The binder covers a patch of strands and loops on a bacterial ChrR-like cupin domain-containing protein, where exposed nonpolar side chains lie among arginines and aspartates. All structures and binding effects described here are computed, with nothing measured.

Target sequence: MSQILQQMTGIQPEVAIEAIPSDERVWVLQAPNVWFRPLFFNTLSGGWCNLLRVRRSGVLSRHIHPAPVFAYVIKGSWRYLEHDWVASAGTFAFEPPGEIHTLVVDADNESDEMITFFNVSGAMIYLDDAGRQVGYEDVFNKIDMCRKHYREVGLGEDYVDQFIR

Starting binder: SEEKERLAEELAKYLENPPPEAQEKFLEYAARKIRDEPGISMEEFQDELDDAVVKLQLESARKWLKREKKGQ

Predicted structure:
């Protein structure tokens, strides 16, 4: 006897957006020459999706993730100083929790910018030279960064709400 | 300039956006440059400073990695 899927109730709204719009205001500064563009914030599981953009050269400082990271490179290339492989356009990467990473984009004439999709679970914990925690990012303070930025650039602090579930 | 380099060194100590007092120093530097060299844009100053900061961040990260390998 075949079953028909019953209509479900309480389903959260989908998110379908232009990931790289022409409106530059969507990009939130994270570090010198490094921006992120939010796509999705999951406040129940504690993770997020964003695009990372680096122009010319940039560093995402030494950090660790206590949970998995998935990446897909859309444009350009980057590497972790701690590893030998290079992530270039079309690369999918799985990053196990616990690895120490320093993301680097060197100045490169092949592309004006690097853009990578990241799905991050848990947190980013920034480390100093002694391995002490000196920074911390999770879904909640990334949302706060977005609210501050979108207020300042005229999109309004509520602009980020469309990405929150 | 040496002032630009000193400013870049100060800013490179931060993991993310610099605190307000460091940003204020950048604005003061930019205002002096615009006054002294008409026709230079704020965007050019920001890019030059950001590029200098990144260079210092890369140097620091590579030094740390060398020490880590020697400590093994």
């Amino acid at each position: 006897m075949s079953q028909i899927l019953q209509q479900m109730t309480g389903i959260q709204p989908e998110v379908a957006i232009e990931a790289i719009p022409s409106d530059e205001r969507v990009w939130v500064l994270q570090a010198p020459n490094v921006w992120f563009r939010p796509l999705f914030f999951n406040t129940l599981s504690g993770g997020w999706c964003n695009l990372l953009r680096v122009r010319r050269s940039g560093v995402l400082s030494r950090h660790i993730h206590p949970a998995p990271v998935f990446a897909y490179v859309i444009k350009g290339s980057w590497r972790y100083l701690e590893h030998d492989w290079v992530a270039s356009a079309g690369t999918f990467a799985f990053e196990p929790p616990g690895e120490i990473h320093t993301l680097v984009v060197d100045a490169d004439n092949e592309s004006d910018e690097m853009i990578t999709f990241f799905n991050v679970s848990g947190a980013m914990i920034y480390l100093d030279d002694a391995g002490r925690q000196v920074g911390y990012e999770d879904v909640f303070n990334k949302i706060d960064m977005c609210r501050k930025h979108y207020r300042e650039v005229g999109l309004g602090e509520d602009y980020v709400d469309q990405f929150i579930r | 300039s040496e002032e630009k380099e000193r400013l870049a060194e100060e800013l490179a100590k931060y993991l993310e956006n610099p605190p307000p007092e460091a940003q204020e120093k950048f604005l003061e530097y930019a205002a002096r440059k615009i006054r002294d060299e008409p026709g230079i844009s704020m965007e050019e100053f920001q890019d030059e400073l950001d590029d200098a900061v990144v260079k210092l961040q890369l140097e620091s990260a590579r030094k740390w990695l060398k020490r880590e390998k020697k400590g093994q």

The binder's third helix makes most of the contacts. Its Asp47 and Asp51 pair with target Arg56, its Val54 and Leu58 cover nonpolar ground, and its Arg62 and Arg67 reach target Asp106 and Asp129. Both chains have an Arg62, so watch which is meant. Every mutation is in the binder, and each mutant is compared with the parent sequence, the best design so far.

Do p.Gln57Ser and p.Leu58Tyr together compromise predicted binding?

Result: Yes, they do. In the parent, both third-helix residues touch target Val59, and Leu58 also meets target Val104. The mutant cannot be placed reliably. Serine may be too short or tyrosine too bulky, but we cannot separate the two.

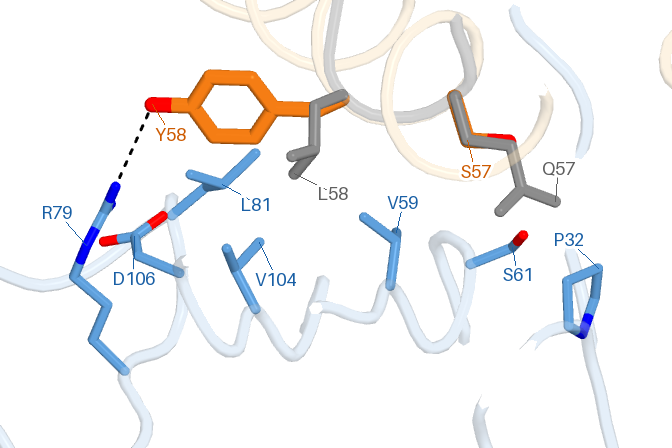
Close-up of p.Gln57Ser and p.Leu58Tyr near target Val59 and Val104, with old side chains gray, new ones orange and target residues blue. Here and below, any dashes link polar atoms that lie close in one sampled model; some don't hold up in repeat predictions, and the text doesn't count them.

Does p.Val54Asn make the binder stickier in the model?

Result: No, far less sticky. Valine rests against target Pro32, Ser57 and Gly58, whereas asparagine yields no trustworthy pose. Burying a polar amide there is probably costly.

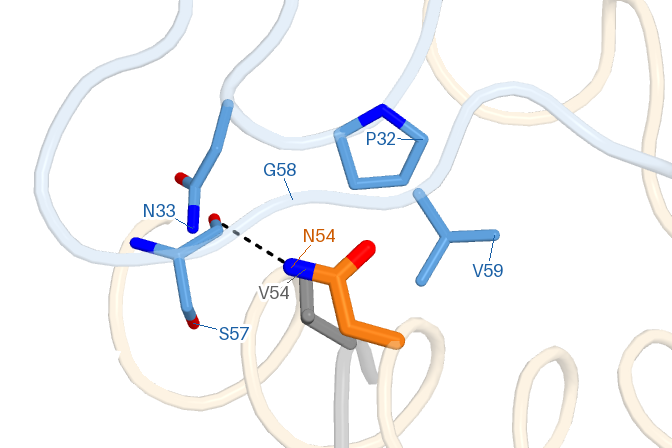
Position 54 in p.Val54Asn, with target Pro32, Ser57 and Gly58.

Would you expect p.Asn17Glu to help the binder engage the target?

Result: Yes, it should help, and this mutant becomes the parent. The loop asparagine only grazes target Leu29. Glutamate sits near target Asp129, a like charge that hardly explains a gain. Binder Tyr14, however, now meets target Ala31 and Pro32, so the benefit may be indirect.

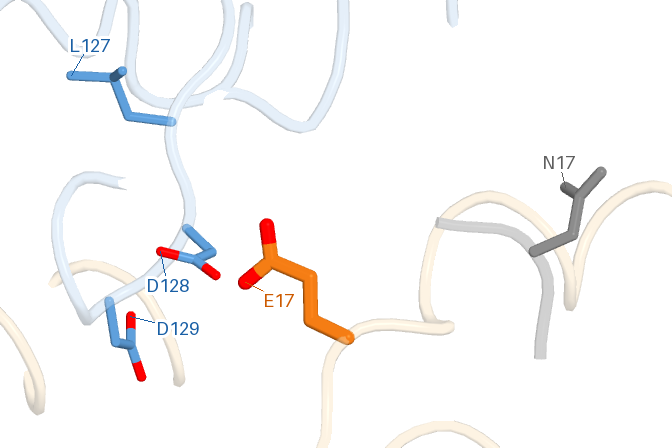
The p.Asn17Glu site beside target Asp128 and Asp129, with the old binder laid onto the new pose.

With p.Arg62Val and p.Trp64Lys, would you predict a stronger or weaker binder?

Result: Weaker. Valine touches target Leu81 but gives up the salt bridge to target Asp106. Lysine replaces tryptophan's hydrogen bond to the backbone of target Asp129 with a salt bridge, while bringing positive charge near target Arg62. Either exchange could be responsible.

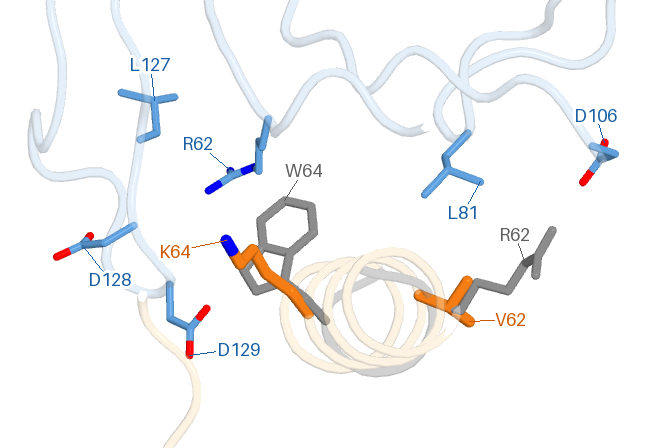
Close-up of p.Arg62Val and p.Trp64Lys with target Arg62, Leu81, Asp106 and Asp129.

Does p.Trp64Arg alone compromise modelled binding?

Result: Yes, it does. Like lysine, arginine pairs with target Asp129, loses the backbone hydrogen bond and lies close to target Arg62. In this parent, the new salt bridge apparently fails to cover those costs.

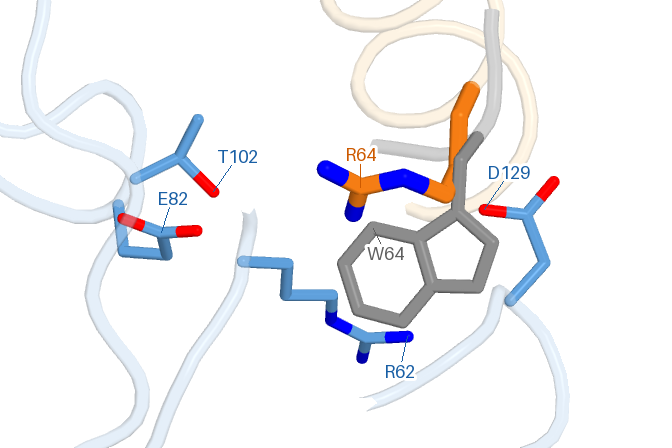
Position 64 in p.Trp64Arg, with target Arg62 and Asp129.

Is p.Val54Ser predicted to make the binder stickier?

Result: No, much less sticky. Valine's fit against target Pro32, Ser57 and Gly58 gives way to an uncertain placement. Serine is smaller and polar, so it likely leaves this site poorly filled.

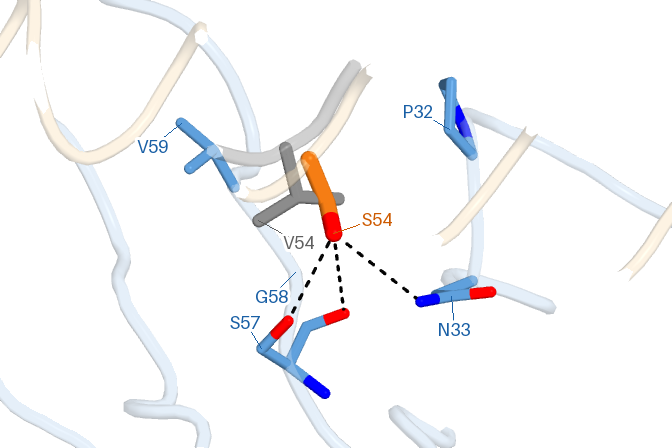
Close-up of p.Val54Ser beside target Pro32, Ser57 and Gly58.

Would you expect p.Asp51Glu with p.Arg62Val to help engagement?

Result: No, they should hinder it. Glutamate keeps the links to target Asn33 and Arg56 and adds a hydrogen bond to target Ser57. Valine again trades target Asp106 for Leu81. Binder Val54 and Leu58 also lose touch with target Pro32 and Val59, respectively, suggesting a shift that either mutation might cause.

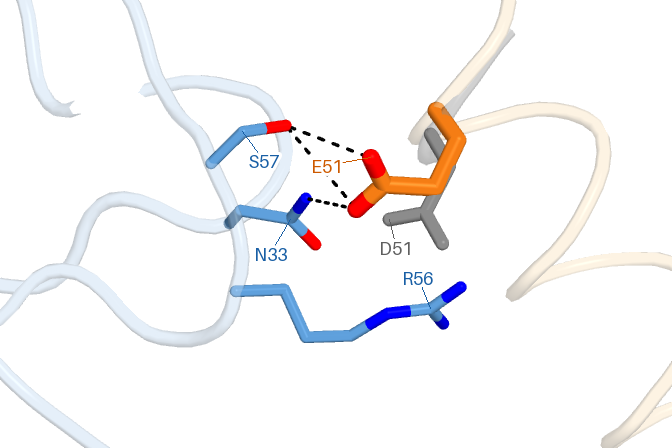
The p.Asp51Glu site with target Asn33, Arg56 and Ser57.

If p.Ala61Val is made, is the predicted binder stronger or weaker?

Result: Neither; it is comparable, and the parent stays. On the third helix, alanine only brushes target Leu81 and Thr102, while valine settles against Leu81. Other contacts slip, including binder Leu58 with target Val104, perhaps cancelling the gain.

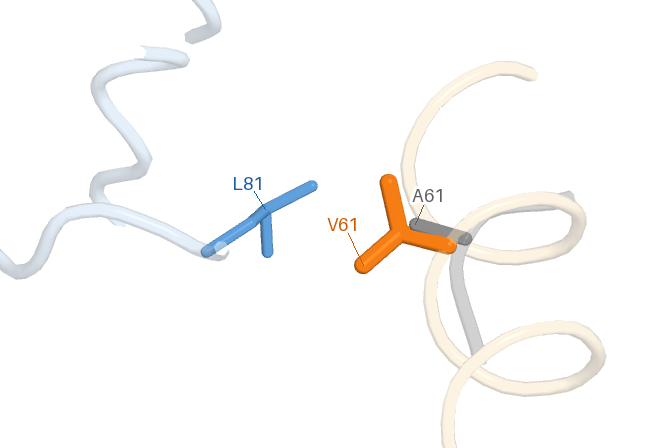
Close-up of p.Ala61Val and target Leu81, with the old binder laid onto the new pose.

Do p.Asp47Glu and p.Asp51Ile compromise computed binding?

Result: Yes, severely. Both aspartates pair with target Arg56 in the parent, and the mutant has no dependable pose. Isoleucine can supply neither that charge nor the hydrogen bond to target Asn33, making it the likelier culprit, though the pair leaves this unproven.

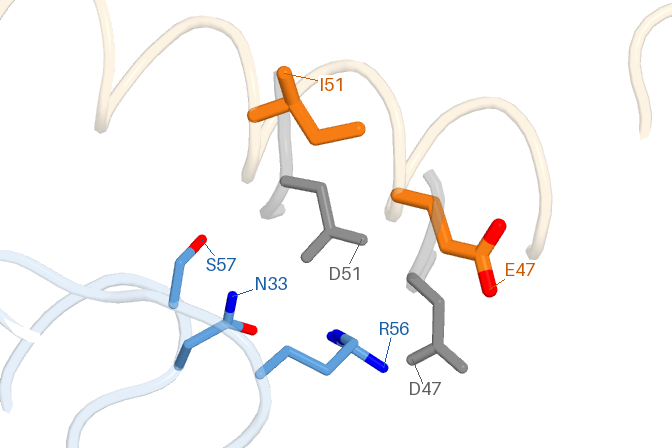
The p.Asp47Glu and p.Asp51Ile sites with target Asn33 and Arg56.

Do p.Asp51Asn and p.Leu58Arg make the modelled binder stickier?

Result: No, far less sticky. The model cannot settle on a placement. One mutation removes a charge facing target Arg56, and the other puts a charge where leucine meets target Val59 and Val104. Both plausibly hurt.

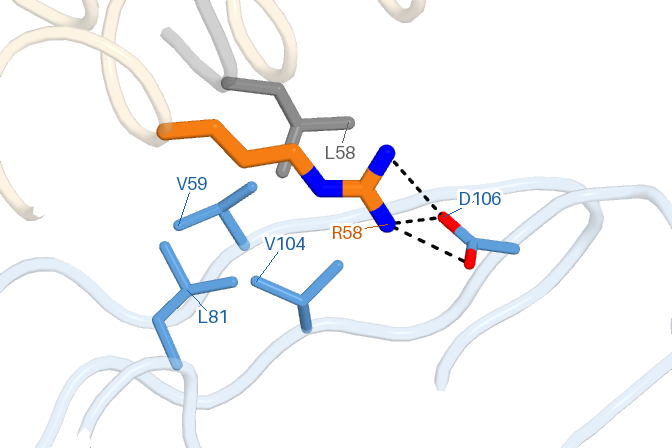
Position 58 in p.Leu58Arg, with target Val59 and Val104.

Would you expect p.Asp47Lys to help engagement?

Result: No, it should hinder it. Lysine still lies against target Arg56, but a salt bridge has become a meeting of positive charges, which probably explains the loss.

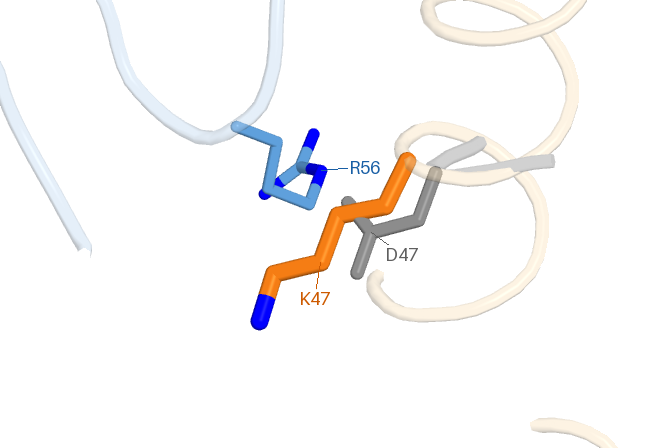
Close-up of p.Asp47Lys beside target Arg56.

Would you predict a stronger or weaker binder from p.Arg62Phe?

Result: Weaker. The ring scarcely reaches target Leu81, and the salt bridge to target Asp106 is gone. This single mutation suggests that losing the bridge also hurt the valine mutants.

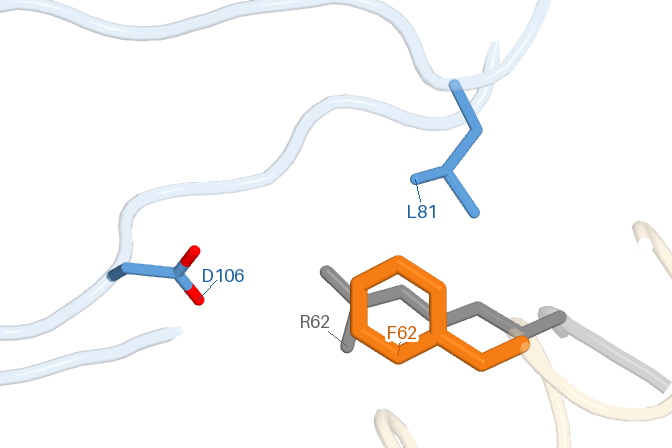
The p.Arg62Phe site with target Leu81 and Asp106.

Do p.Asp51Asn and p.Ala61Glu compromise predicted binding?

Result: Yes, greatly. Asparagine keeps the hydrogen bond to target Asn33 but lets go of target Arg56. Glutamate reaches further than alanine, forming a salt bridge and a backbone hydrogen bond with target Arg62, while binder Val54 leaves target Pro32. New bonds do not guarantee a gain, though the blame here cannot be divided.

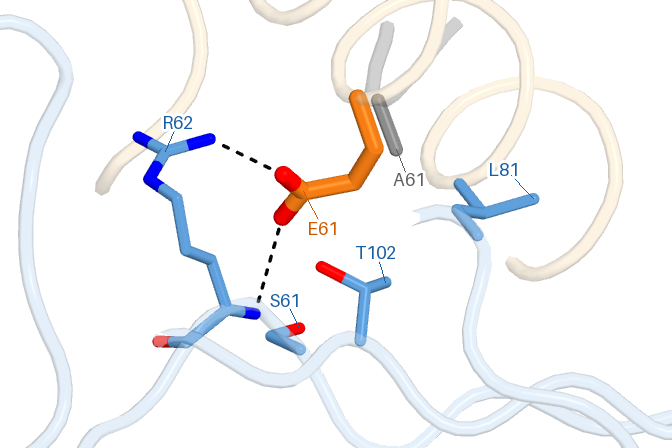
Close-up of p.Ala61Glu with target Arg62 and Thr102.

Is p.Val54Leu expected to make the binder stickier?

Result: No, much less sticky. Leucine is nonpolar too, yet it gives no reliable pose. Taken with asparagine and serine, this suggests that the site at target Pro32, Ser57 and Gly58 selects for valine's shape as well as its oiliness.

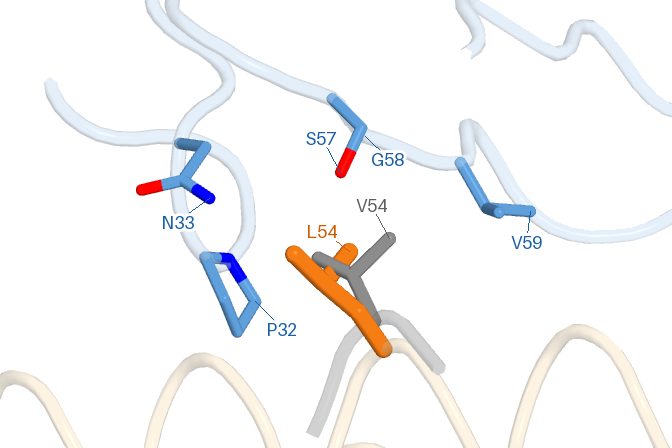
Position 54 in p.Val54Leu, with target Pro32, Ser57 and Gly58.

Would you expect p.Pro18Asp with p.Ala52Glu to help engagement?

Result: Yes, they should help, and both enter the parent sequence. Neither position, one in a loop and one on the third helix, holds a steady target contact before or after. Elsewhere, binder Glu68 gains a salt bridge to target Arg62, binder Arg67 loses its bridge to target Asp129, and binder Arg62 nears the like-charged target Arg79. These contacts do not clearly explain the gain.

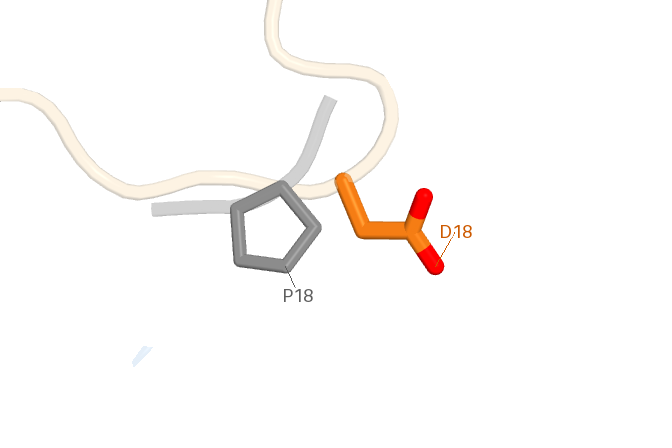
Close-up of p.Pro18Asp, with no target residue near enough to draw.

If p.Asp51Gln is made, is predicted binding stronger or weaker?

Result: Weaker. Glutamine still touches target Arg56 but loses both the salt bridge and the hydrogen bond to target Asn33. Binder Glu68 also loses its bridge. Tested alone, this mutation supports the value of aspartate at 51.

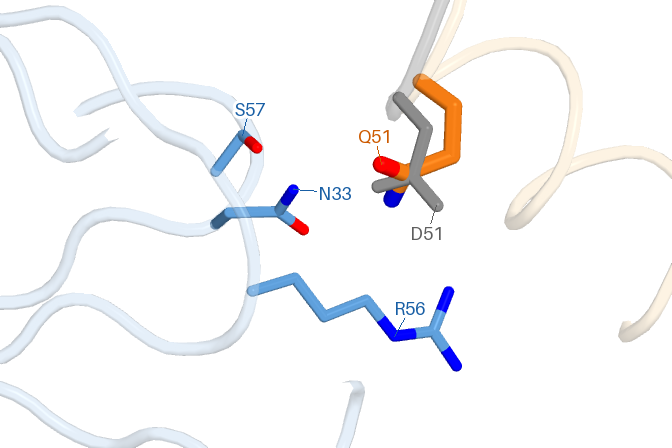
The p.Asp51Gln site with target Asn33 and Arg56.

Do p.Glu17Asn and p.Trp64Arg together compromise modelled binding?

Result: No, they improve it, and both are carried forward. Glu17 has no steady contact in this parent, whereas the restored asparagine meets target Val134. Arg64 exchanges tryptophan's hydrogen bond to target Asp129 for a salt bridge, despite nearby target Arg62, and binder Arg67 regains its own bridge to Asp129. Since p.Trp64Arg alone hurt an earlier parent, its effect may depend on context, or the asparagine may supply the gain.

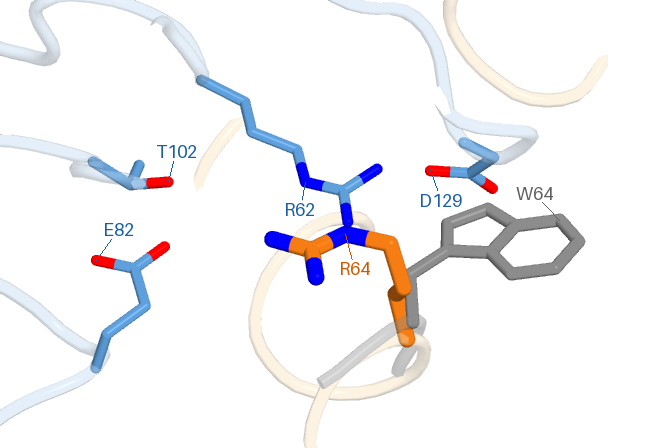
Close-up of p.Trp64Arg with target Arg62 and Asp129.

Does p.Gln23Met make the binder stickier in the model?

Result: No, about equally sticky, so the parent stays. Neither side chain at this second-helix position keeps contact with the target, which fits the lack of effect.

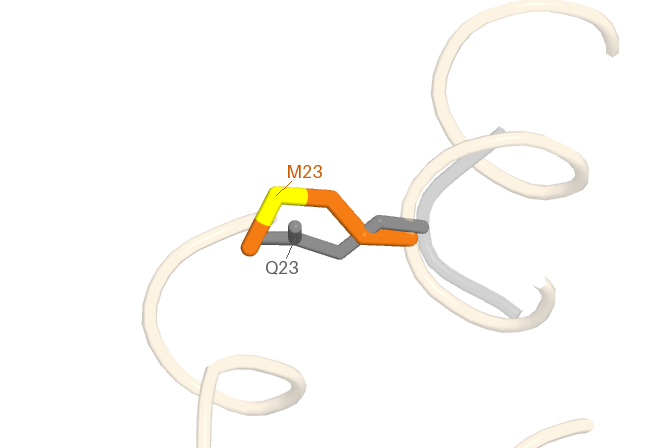
Position 23 in p.Gln23Met, with no target residue close enough to show.

Would you expect p.Val53Leu with p.Glu68Asp to help engagement?

Result: No, they should hinder it. Leucine touches target Pro32 just as valine does, but aspartate loses the salt bridge to target Arg62. Its shorter reach is a plausible cause, although leucine may contribute.

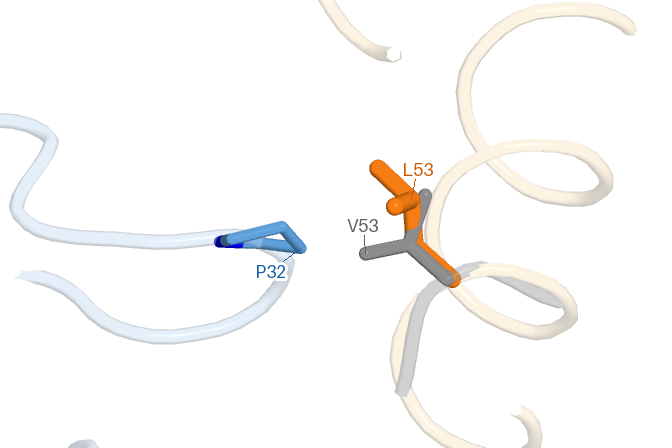
Close-up of p.Val53Leu beside target Pro32.

The best design overall carries p.Pro18Asp, p.Ala52Glu and p.Trp64Arg, with position 17 back to asparagine. It is predicted to bind far better than the starting binder, with a confidently modelled interface.

Final binder: SEEKERLAEELAKYLENDPPEAQEKFLEYAARKIRDEPGISMEEFQDELDDEVVKLQLESARKRLKREKKGQ

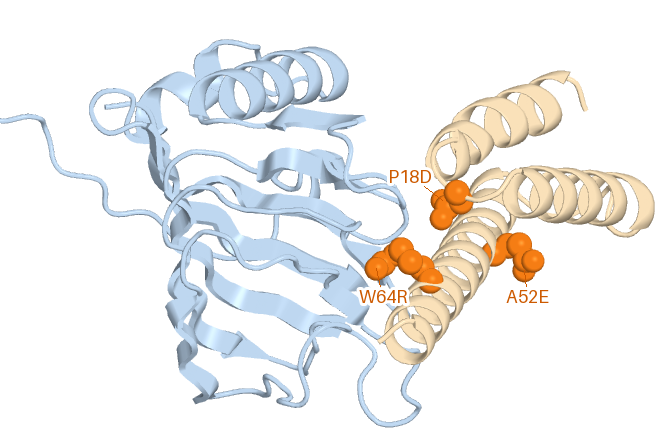
The whole final complex, with the target pale blue, the binder pale orange and side chains that differ from the start as orange spheres.

So what does this target want? The predictions favor a helix with a closely fitted nonpolar center. Valine at binder position 54, against target Pro32, Ser57 and Gly58, tolerates none of the replacements tried. Leucine at 58 suits target Val59 and Val104, though it is only ever changed alongside another residue. Binder Tyr14, Val53 and Leu65 extend the nonpolar contact.

Around that center, the predictions favor matched charges: aspartates at 47 and 51 for target Arg56, arginine at 62 for target Asp106, and probably glutamate at 68 for target Arg62. Arginines at 64 and 67 face target Asp129 in the best design, but Arg64 appears in an improvement only together with Asn17, in a parent carrying Asp18 and Glu52. Avoid polar or larger side chains at 54, a positive charge at 47, a neutral residue at 51 and a nonpolar one at 62.